# Editing an antibody Fv against Diphthamide biosynthesis protein 3

Target, Diphthamide biosynthesis protein 3: MTVFHDEVEIEDFEYDEETETYYFPCPCGDRFAITKEDLENGEEVATCPSCSLIVKVIYDKEQFMCGEVIEAPKTSENKLELAQS

Starting Fv, numbered sequentially along each chain: VH: EVKLVESEGGLVQPGSSMKFSCTASGFTFSDAMMAWVRQVPGKGLEWVANILYNGSRIDYLDSLKSRFIISRDNAKNILYLQMSSLKSEDTATYYCARVDLERPVYYWGQGTTLTVSS VL: DIVMTQSQKFMSTSVGDRVSVTCKASQNIRYFLAWYQQKPGQSPKALIYSATNRLSGVPDRFTGSGSGTDFTLTINNVQSEDLAYFCQQLYSVPYTFGGGTKLEIK

Modelled complex:
């Protein structure tokens, strides 16, 4: 049985443009991580590289997975971005 | 019942080194995250450091990072704090703490007092 | 660093009263907050984890509430001992504490 430490909205993650990875603090002192590519593929689990805790990422899968837009908003609307990190 | 017993404290001069140990019982030590917290007289509680159950992740209060070393011996169920270049500001009661990662809260030891005075 | 503020350092009360101890975080910490009780000369004792959850053996007269930045520990039927109460954020390192609130009975 999968037990999530928390369910966190993607807007509460901090985004790192260099690694294209979303981060959220872990109680162990490290960070939960999920990549932009993972989100685009429908993944909803962010993992901590140091411990066994996981969080469920709450986001609109259709906006991340669906690239079908009439006005091709490729760079500004295909990912969730944090204003600051 | 969680039990954490810190080693005896002391009075030392500035610039000295000191090592505290904390003997743990009543839980599986090798599964637990551990921490040190100090209580400065008249100021309150200050988080010092934590160490993951397997020792692979360690975090320190930035101001102490160069002088304090947390470590653990899972075979002996002992947590350590090595303190060097001690200053009068390090005068405090030091607590060993067990941290539950799934239900984050600290379970505190008895505390041990360090006095750094010339 | 996340600053935890307990604006009331001292609160006068009487046995049997209901009191509320407040704790404010300098940023959103969601529910990652713990409450501790400390008697003079003793180590802290855990009461509440994750803002609202009582630990085993903690009387139901202790109630934690709040989320985000504003948190409250409500103590019903205050007992005859002078006690201090501290909050701690466990959202991110460094895991900072509030300055504490001491209840003064009578």
């Amino acid at each position: 049985m999968t037990v999530f430490h928390d369910e966190v909205e993607i807007e509460d993650f901090e985004y790192d443009e260099e690694t294209e990875t979303y981060y959220f603090p872990c109680p162990c002192g490290d960070r939960f991580a999920i990549t932009k590519e993972d989100l685009e593929n429908g993944e909803e689990v962010a993992t901590c590289p140091s411990c066994s805790l996981i969080v469920k990422v709450i986001y609109d899968k259709e906006q991340f997975m669906c690239g079908e837009v009439i006005e091709a908003p490729k760079t500004s609307e295909n990912k969730l971005e944090l204003a600051q990190s | 019942e969680v039990k954490l017993v810190e080693s005896e404290g002391g009075l030392v001069q500035p610039g000295s080194s000191m090592k505290f140990s904390c003997t743990a019982s009543g839980f599986t030590f090798s599964d637990a995250m551990m921490a040190w917290v100090r209580q400065v007289p008249g100021k309150g509680l200050e988080w010092v450091a934590n160490i993951l159950y397997n020792g692979s992740r360690i975090d320190y209060l930035d101001s102490l990072k160069s002088r304090f070393i947390i470590s653990r011996d899972n075979a002996k169920n002992i947590l350590y704090l090595q303190m060097s270049s001690l200053k009068s500001e390090d005068t405090a009661t030091y607590y060993c703490a067990r941290v539950d990662l799934e239900r984050p809260v600290y379970y505190w030891g008895q505390g041990t007092t360090l006095t750094v005075s010339s | 660093d996340i600053v935890m503020t307990q604006s009331q350092k001292f609160m006068s009360t009487s046995v049997g009263d209901r009191v509320s101890v407040t704790c404010k975080a300098s940023q959103n910490i969601r529910y990652f907050l713990a409450w501790y009780q400390q008697k003079p000369g003793q180590s802290p004792k855990a009461l509440i984890y994750s803002a609202t959850n009582r630990l085993s053996g903690v009387p139901d007269r202790f109630t934690g509430s709040g989320s985000g930045t504003d948190f409250t520990l409500t103590i019903n039927n205050v007992q005859s001992e002078d006690l201090a109460y501290f909050c701690q954020q466990l959202y991110s390192v460094p895991y900072t504490f509030g300055g504490g609130t001491k209840l003064e009975i009578k």

Every structure and binding outcome here is a computed prediction, with no laboratory measurement behind it.

## Across the heavy and light loops

Problem: Heavy Asp59 grazes target Cys28 and Gly29, and light Phe32 rests on target His5. What does heavy p.Asp59Gln / light p.Phe32Asn do in trial 1?

Solution: Predicted affinity holds level, so the starting design remains the baseline. Gln59 hydrogen-bonds to the target Gly29 backbone, while Asn32 finds no lasting partner. Gain and loss may cancel.

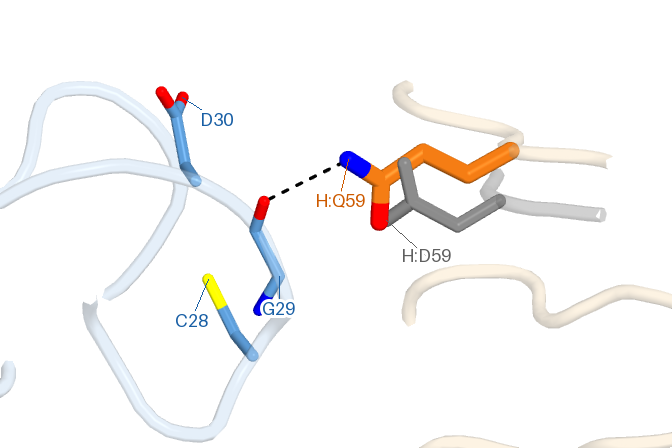
Heavy p.Asp59Gln near target Cys28, Gly29 and Asp30, with the old side chain gray, the new orange and the target blue. Here and below, any dashes link polar atoms that lie close in one sampled model; some don't hold up in repeat predictions, and the text doesn't count them.

Problem: Heavy Leu101, in CDR-H3, lies against target Pro27 and Cys28. How does heavy p.Leu101Trp fare in trial 2?

Solution: Computed binding goes down sharply, and the edit is dropped. No reliable bound arrangement emerges; the indole is probably too bulky here.

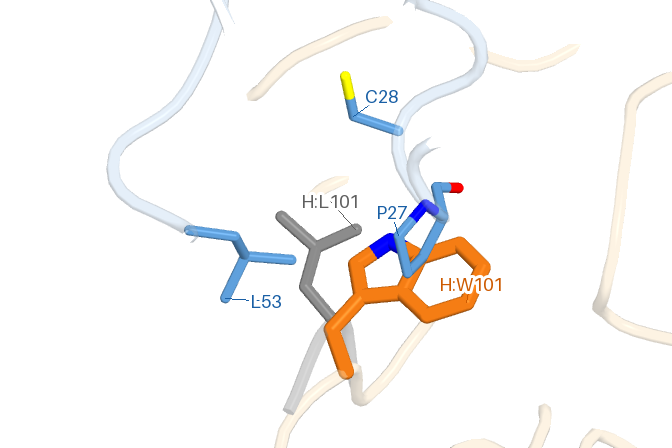
Heavy p.Leu101Trp, overlaid on the earlier pose, near target Pro27, Cys28 and Leu53.

Problem: Light Tyr95 hydrogen-bonds to the backbone of target Cys26, Pro27 and Gly29, and heavy Asp59 sits at the margin. What follows from heavy p.Asp59Leu / light p.Tyr95Arg in trial 3?

Solution: The modelled interaction gets much weaker, and neither edit is kept. The complex cannot be placed with confidence. Burying arginine's charge could be costly, but either edit may be responsible.

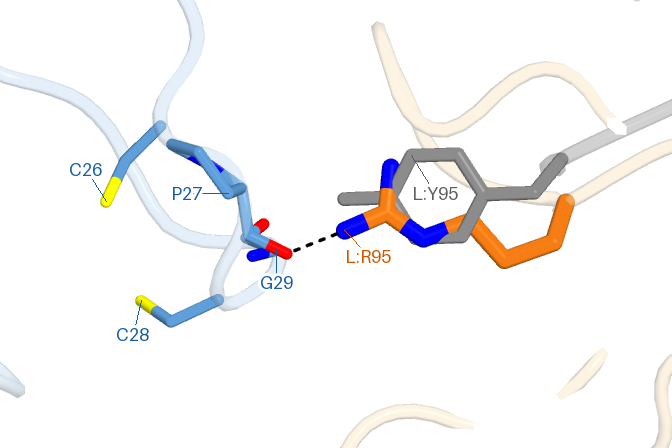
Light p.Tyr95Arg beside target Cys26 through Gly29.

Problem: Light Arg30, in CDR-L1, forms salt bridges with target Asp6 and Asp12, bonds to the Glu7 backbone and leans on Phe24. What comes of light p.Arg30Gln in trial 4?

Solution: Predicted affinity hardly moves, and the baseline stands. Gln30 hydrogen-bonds to the target Asp12 backbone, and light Phe32 gains target Pro25, perhaps offsetting the lost salt bridges.

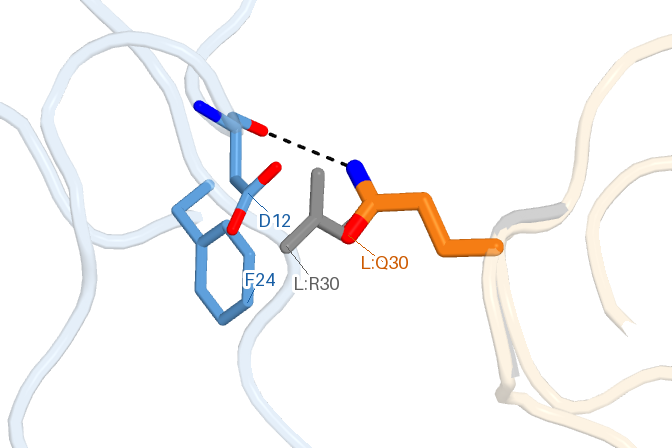
Light p.Arg30Gln near target Asp12 and Phe24, with the old binder overlaid on the new pose.

## CDR-H3 and the light-chain loops

Problem: Heavy Glu102 brushes target His5 and Leu53, while light Phe32 meets that same histidine. Where does heavy p.Glu102Asp / light p.Phe32His land in trial 5?

Solution: It comes out ahead in the prediction and becomes the baseline. Asp102 keeps the same faint contacts, and His32 only skims target Phe24. These contacts do not explain the gain, and this trial cannot separate the edits.

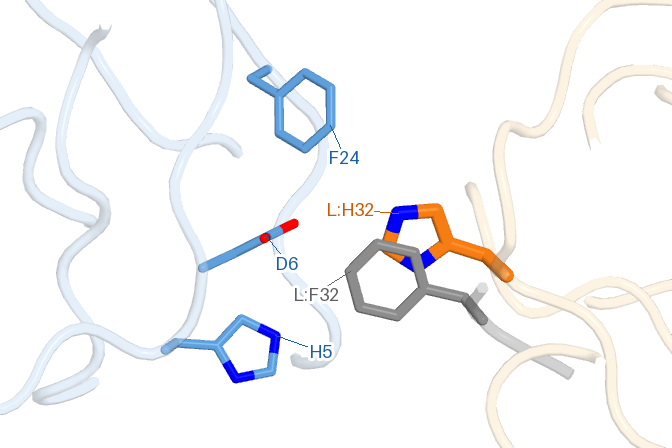
Light p.Phe32His near target His5, Asp6 and Phe24.

Problem: In CDR-L3, light Ser92 sits against target Pro25, and light Tyr95 bonds to the target backbone at Pro27 and Gly29. What does trial 6 show for light p.Ser92Glu / p.Tyr95Leu?

Solution: Predicted affinity rises, and both edits join the baseline. The new side chains only graze the target's prolines. Heavy Leu101 gains target Cys51 and Leu53, and heavy Arg57 gains Gly29, while heavy Leu52 and Tyr53 lose contacts. The benefit may come from the Fv settling differently.

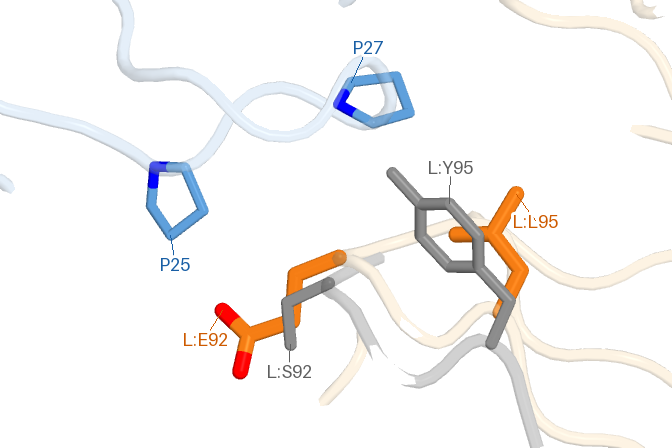
Light p.Ser92Glu / p.Tyr95Leu near target Pro25 and Pro27, with the old binder overlaid on the new pose.

Problem: In the baseline model, heavy Leu101 touches target Cys28, Cys51 and Leu53, while light His32 contacts target His5 and hydrogen-bonds to Asp6. How does heavy p.Leu101Ile / light p.His32Phe perform in trial 7?

Solution: Computed binding goes down steeply, so the pair is discarded. Ile101 keeps leucine's partners and adds target Pro27. Phe32 stays close to target Asp6 but cannot hydrogen-bond, a plausible cause that this pairing does not isolate.

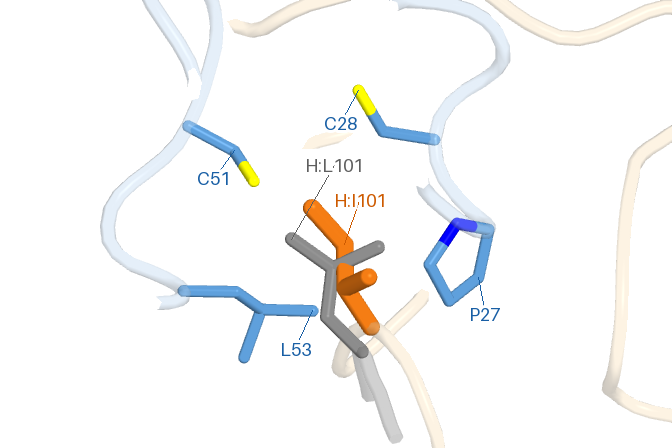
Heavy p.Leu101Ile among target Pro27, Cys28, Cys51 and Leu53.

Problem: Light Arg30 engages target Asp6, Glu7 and Phe24. What happens with light p.Arg30Phe in trial 8?

Solution: The edit is expected to hurt badly and is dropped. Phe30 lies against target Asp12 and Phe24, and light Tyr31 loses its bond to the target His5 backbone. A nonpolar ring seems poorly suited to this acidic patch.

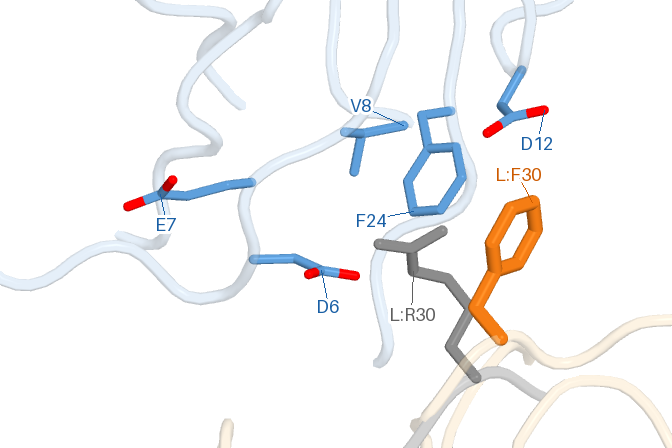
Light p.Arg30Phe near target Asp6, Glu7, Val8, Asp12 and Phe24.

## CDR-H1, CDR-H2 and the light-chain contacts

Problem: Heavy Ser30, in CDR-H1, has no lasting contact with the target. What is the effect of heavy p.Ser30Asp in trial 9?

Solution: The modelled interaction is essentially unchanged, and the baseline stays. The aspartate is also out of reach, which probably explains the indifference.

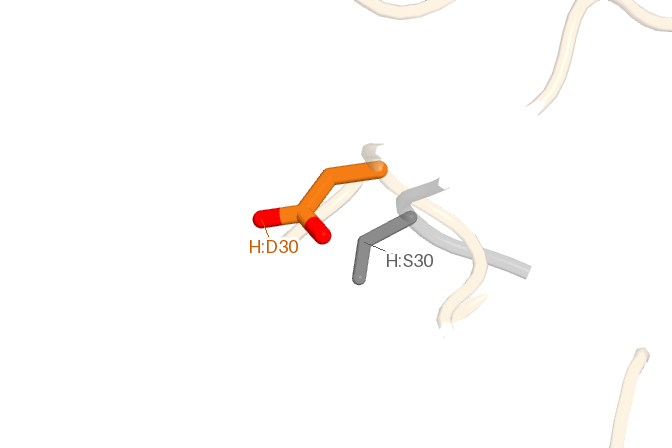
Heavy p.Ser30Asp, with no target residue close enough to draw.

Problem: Light Arg30 pairs with the carboxylate of target Asp6. What does light p.Arg30Glu bring in trial 10?

Solution: Predicted affinity falls a long way, and arginine stays. Glu30 puts negative charge beside target Asp6, which light Tyr31 and His32 no longer lie against. Repulsion likely disturbs the whole loop's fit.

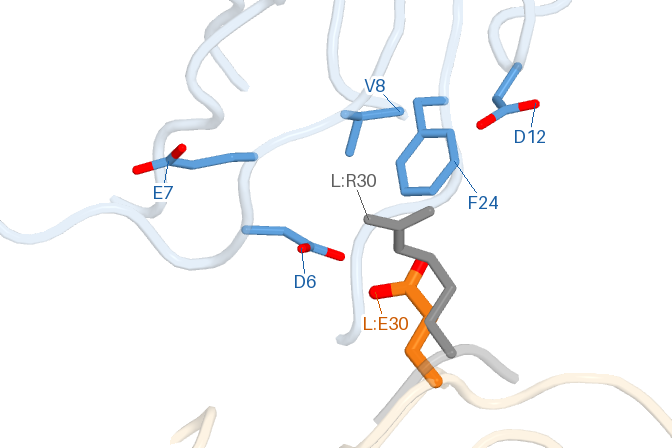
Light p.Arg30Glu near target Asp6, Glu7, Val8, Asp12 and Phe24.

Problem: Heavy Met33 rests on target Cys28. How does heavy p.Met33Trp compare in trial 11?

Solution: It finishes about even in the prediction and is not adopted. Trp33 also covers target Cys28, while heavy Leu101 loses that contact. There seems to be room for the ring, but no net reward.

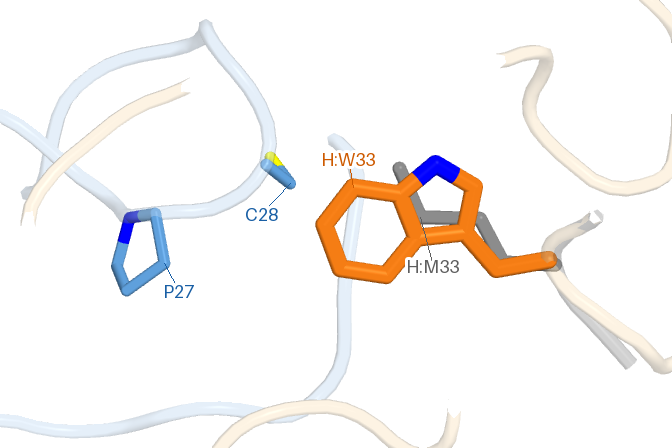
Heavy p.Met33Trp beside target Pro27 and Cys28.

Problem: Heavy Arg57 lies along target Gly29 and Asp30, bonding to the Gly29 backbone, and light Tyr91 covers target Phe24 and Pro25. What results from heavy p.Arg57Leu / light p.Tyr91Asn in trial 12?

Solution: Computed binding goes down, and the baseline is retained. Leu57 keeps the packing without the hydrogen bond, and Asn91 merely brushes target Cys26 and Pro27. Losing either the bond or the aromatic cover could account for it.

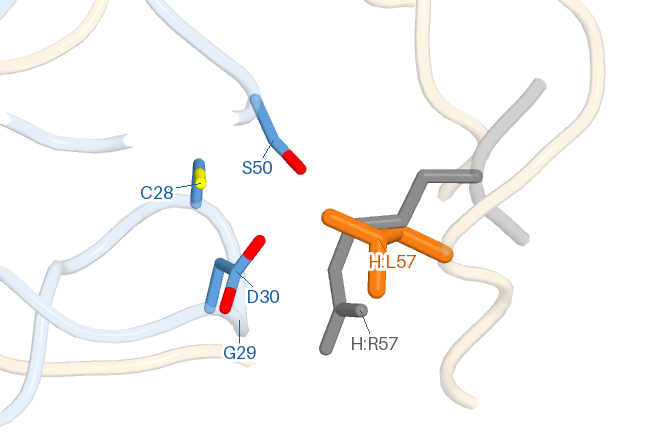
Heavy p.Arg57Leu near target Cys28, Gly29, Asp30 and Ser50.

## Contact residues and their surroundings

Problem: Heavy Val105, in CDR-H3, makes no consistent target contact. What does heavy p.Val105Ser do in trial 13?

Solution: The modelled interaction gets stronger, making this the baseline. Ser105 does not reach the target either. Heavy Leu52 gains target Ser50, while heavy Leu101 and Asp102 shed contacts. The contacts leave the gain unexplained; an effect on loop shape is possible.

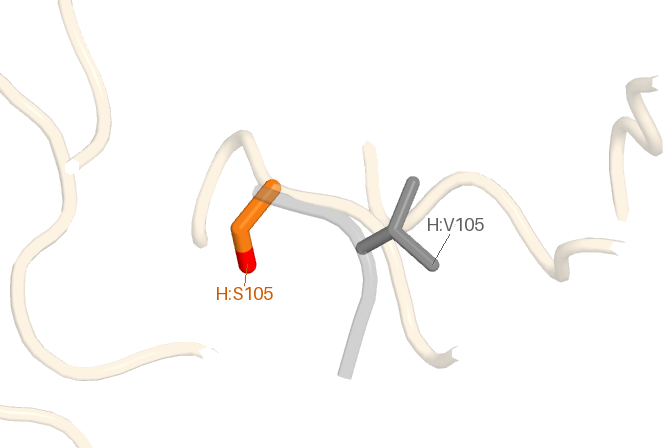
Heavy p.Val105Ser, with the old binder overlaid on the new pose and no target residue close enough to draw.

Problem: Light His32 touches target His5 and hydrogen-bonds to Asp6. What is the outcome of light p.His32Phe alone in trial 14?

Solution: Predicted affinity falls sharply, so histidine stays. Phe32 touches both residues without the bond, and light Arg30 and Tyr31 also lose contacts. Histidine's polar ring apparently matters on this baseline, and the same edit could explain trial 7.

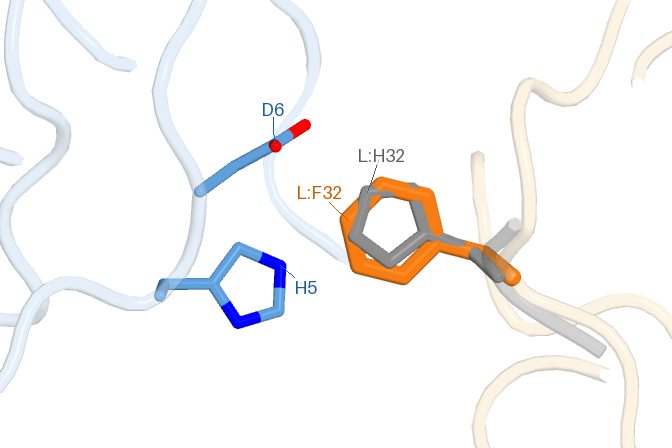
Light p.His32Phe beside target His5 and Asp6.

Problem: Heavy Leu52 sits against target Ser50, and light Leu90 skims target Pro27. How does heavy p.Leu52Glu / light p.Leu90Asp turn out in trial 15?

Solution: It comes out far behind in the prediction and is set aside. No dependable pose is found. Both edits replace nonpolar side chains with carboxylates near an acidic target, and either could be the cause.

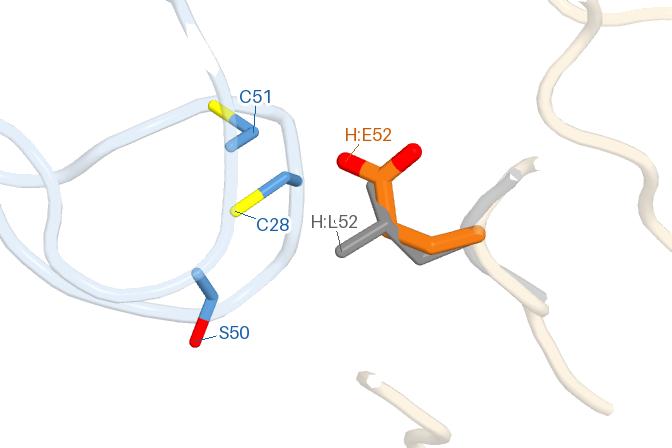
Heavy p.Leu52Glu near target Cys28, Ser50 and Cys51.

Problem: Heavy Ser30 still sits clear of the target. What does heavy p.Ser30Asp do on the current baseline in trial 16?

Solution: Computed binding again stays about the same, and serine is kept. The aspartate has no regular target partner, so its charge presumably matters little.

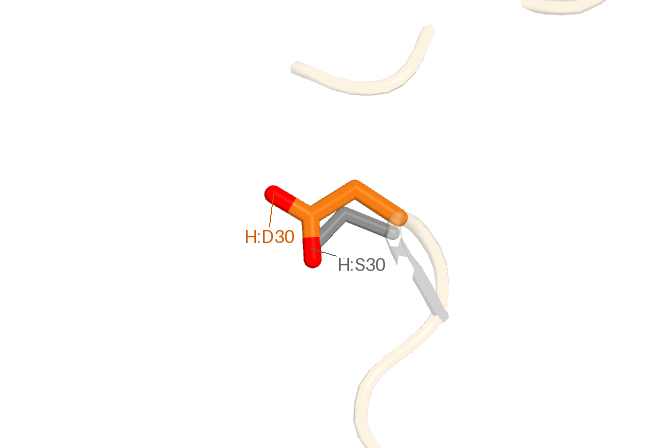
Heavy p.Ser30Asp, with no target residue within drawing range.

Problem: Heavy Tyr53 rests on target Cys51, and light Arg30 bridges target Asp6 and Asp12. What follows from heavy p.Tyr53Leu / light p.Arg30Ser in trial 17?

Solution: The pair is expected to hurt greatly and is not carried forward. Leu53 of the heavy chain loses hold of the target, and light Ser30 hardly reaches target Asp6. Both may be too short, though their shares are unknown.

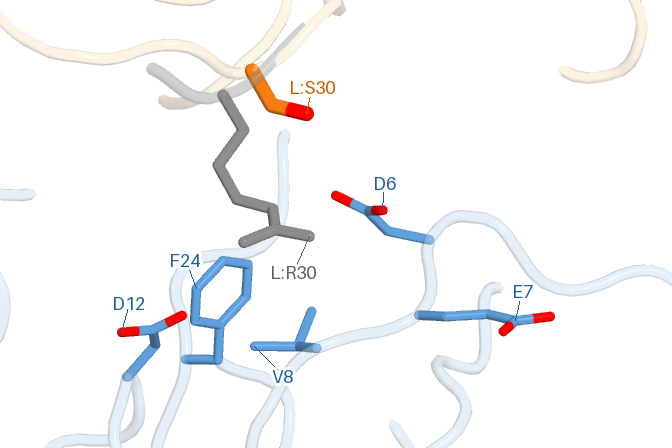
Light p.Arg30Ser near target Asp6, Glu7, Val8, Asp12 and Phe24.

Problem: Besides its salt bridges, light Arg30 contacts target Glu7 and Phe24. How does light p.Arg30Tyr fare in trial 18?

Solution: The modelled interaction gets far weaker, and the baseline stands. Tyr30 hydrogen-bonds to target Asp12, but light Tyr31 and His32 lose contacts around target His5 and Asp6. Since glutamine was tolerated earlier, a flexible hydrogen-bond donor may fit where a rigid ring does not.

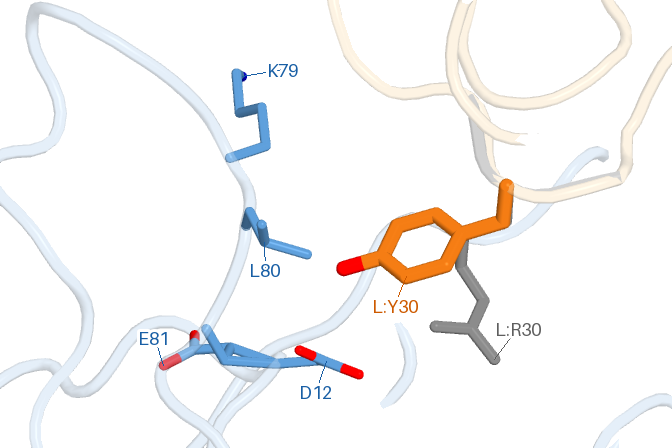
Light p.Arg30Tyr near target Asp12, Lys79, Leu80 and Glu81, with the old binder overlaid on the new pose.

## The assembled interface

The best design comes from trial 13 and carries heavy p.Glu102Asp / p.Val105Ser and light p.Phe32His / p.Ser92Glu / p.Tyr95Leu. Its predicted affinity is far above the starting design's, and its interface is modelled with confidence.

Final Fv: VH: EVKLVESEGGLVQPGSSMKFSCTASGFTFSDAMMAWVRQVPGKGLEWVANILYNGSRIDYLDSLKSRFIISRDNAKNILYLQMSSLKSEDTATYYCARVDLDRPSYYWGQGTTLTVSS VL: DIVMTQSQKFMSTSVGDRVSVTCKASQNIRYHLAWYQQKPGQSPKALIYSATNRLSGVPDRFTGSGSGTDFTLTINNVQSEDLAYFCQQLYEVPLTFGGGTKLEIK

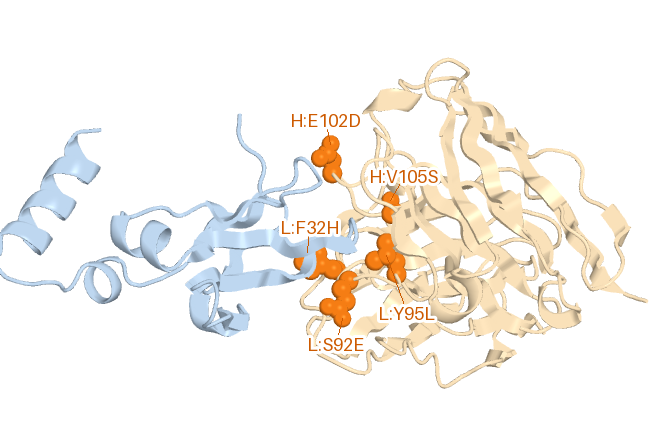
The final complex, with the target pale blue, the binder pale orange and the changed side chains as orange spheres.

Around target His5, Asp6 and Asp12, the predictions favor hydrogen-bond donors: arginine at light 30 and histidine at light 32, with light Tyr31 between them. Glutamine at light 30 is tolerated in the starting design.

Over target Phe24 to Pro27, they favor mostly nonpolar cover from light Tyr91, light Leu95 and heavy Leu101. Heavy Met33, Leu52 and Tyr53 cover target Cys28, Ser50 and Cys51, and heavy Arg57 bonds to the Gly29 backbone, though several of these preferences rest on paired edits. Away from the contacts, serine is favored over valine at heavy 105.

The predictions argue against an acid or an aromatic ring at light 30, phenylalanine at light 32, tryptophan at heavy 101, and carboxylates placed together at heavy 52 and light 90.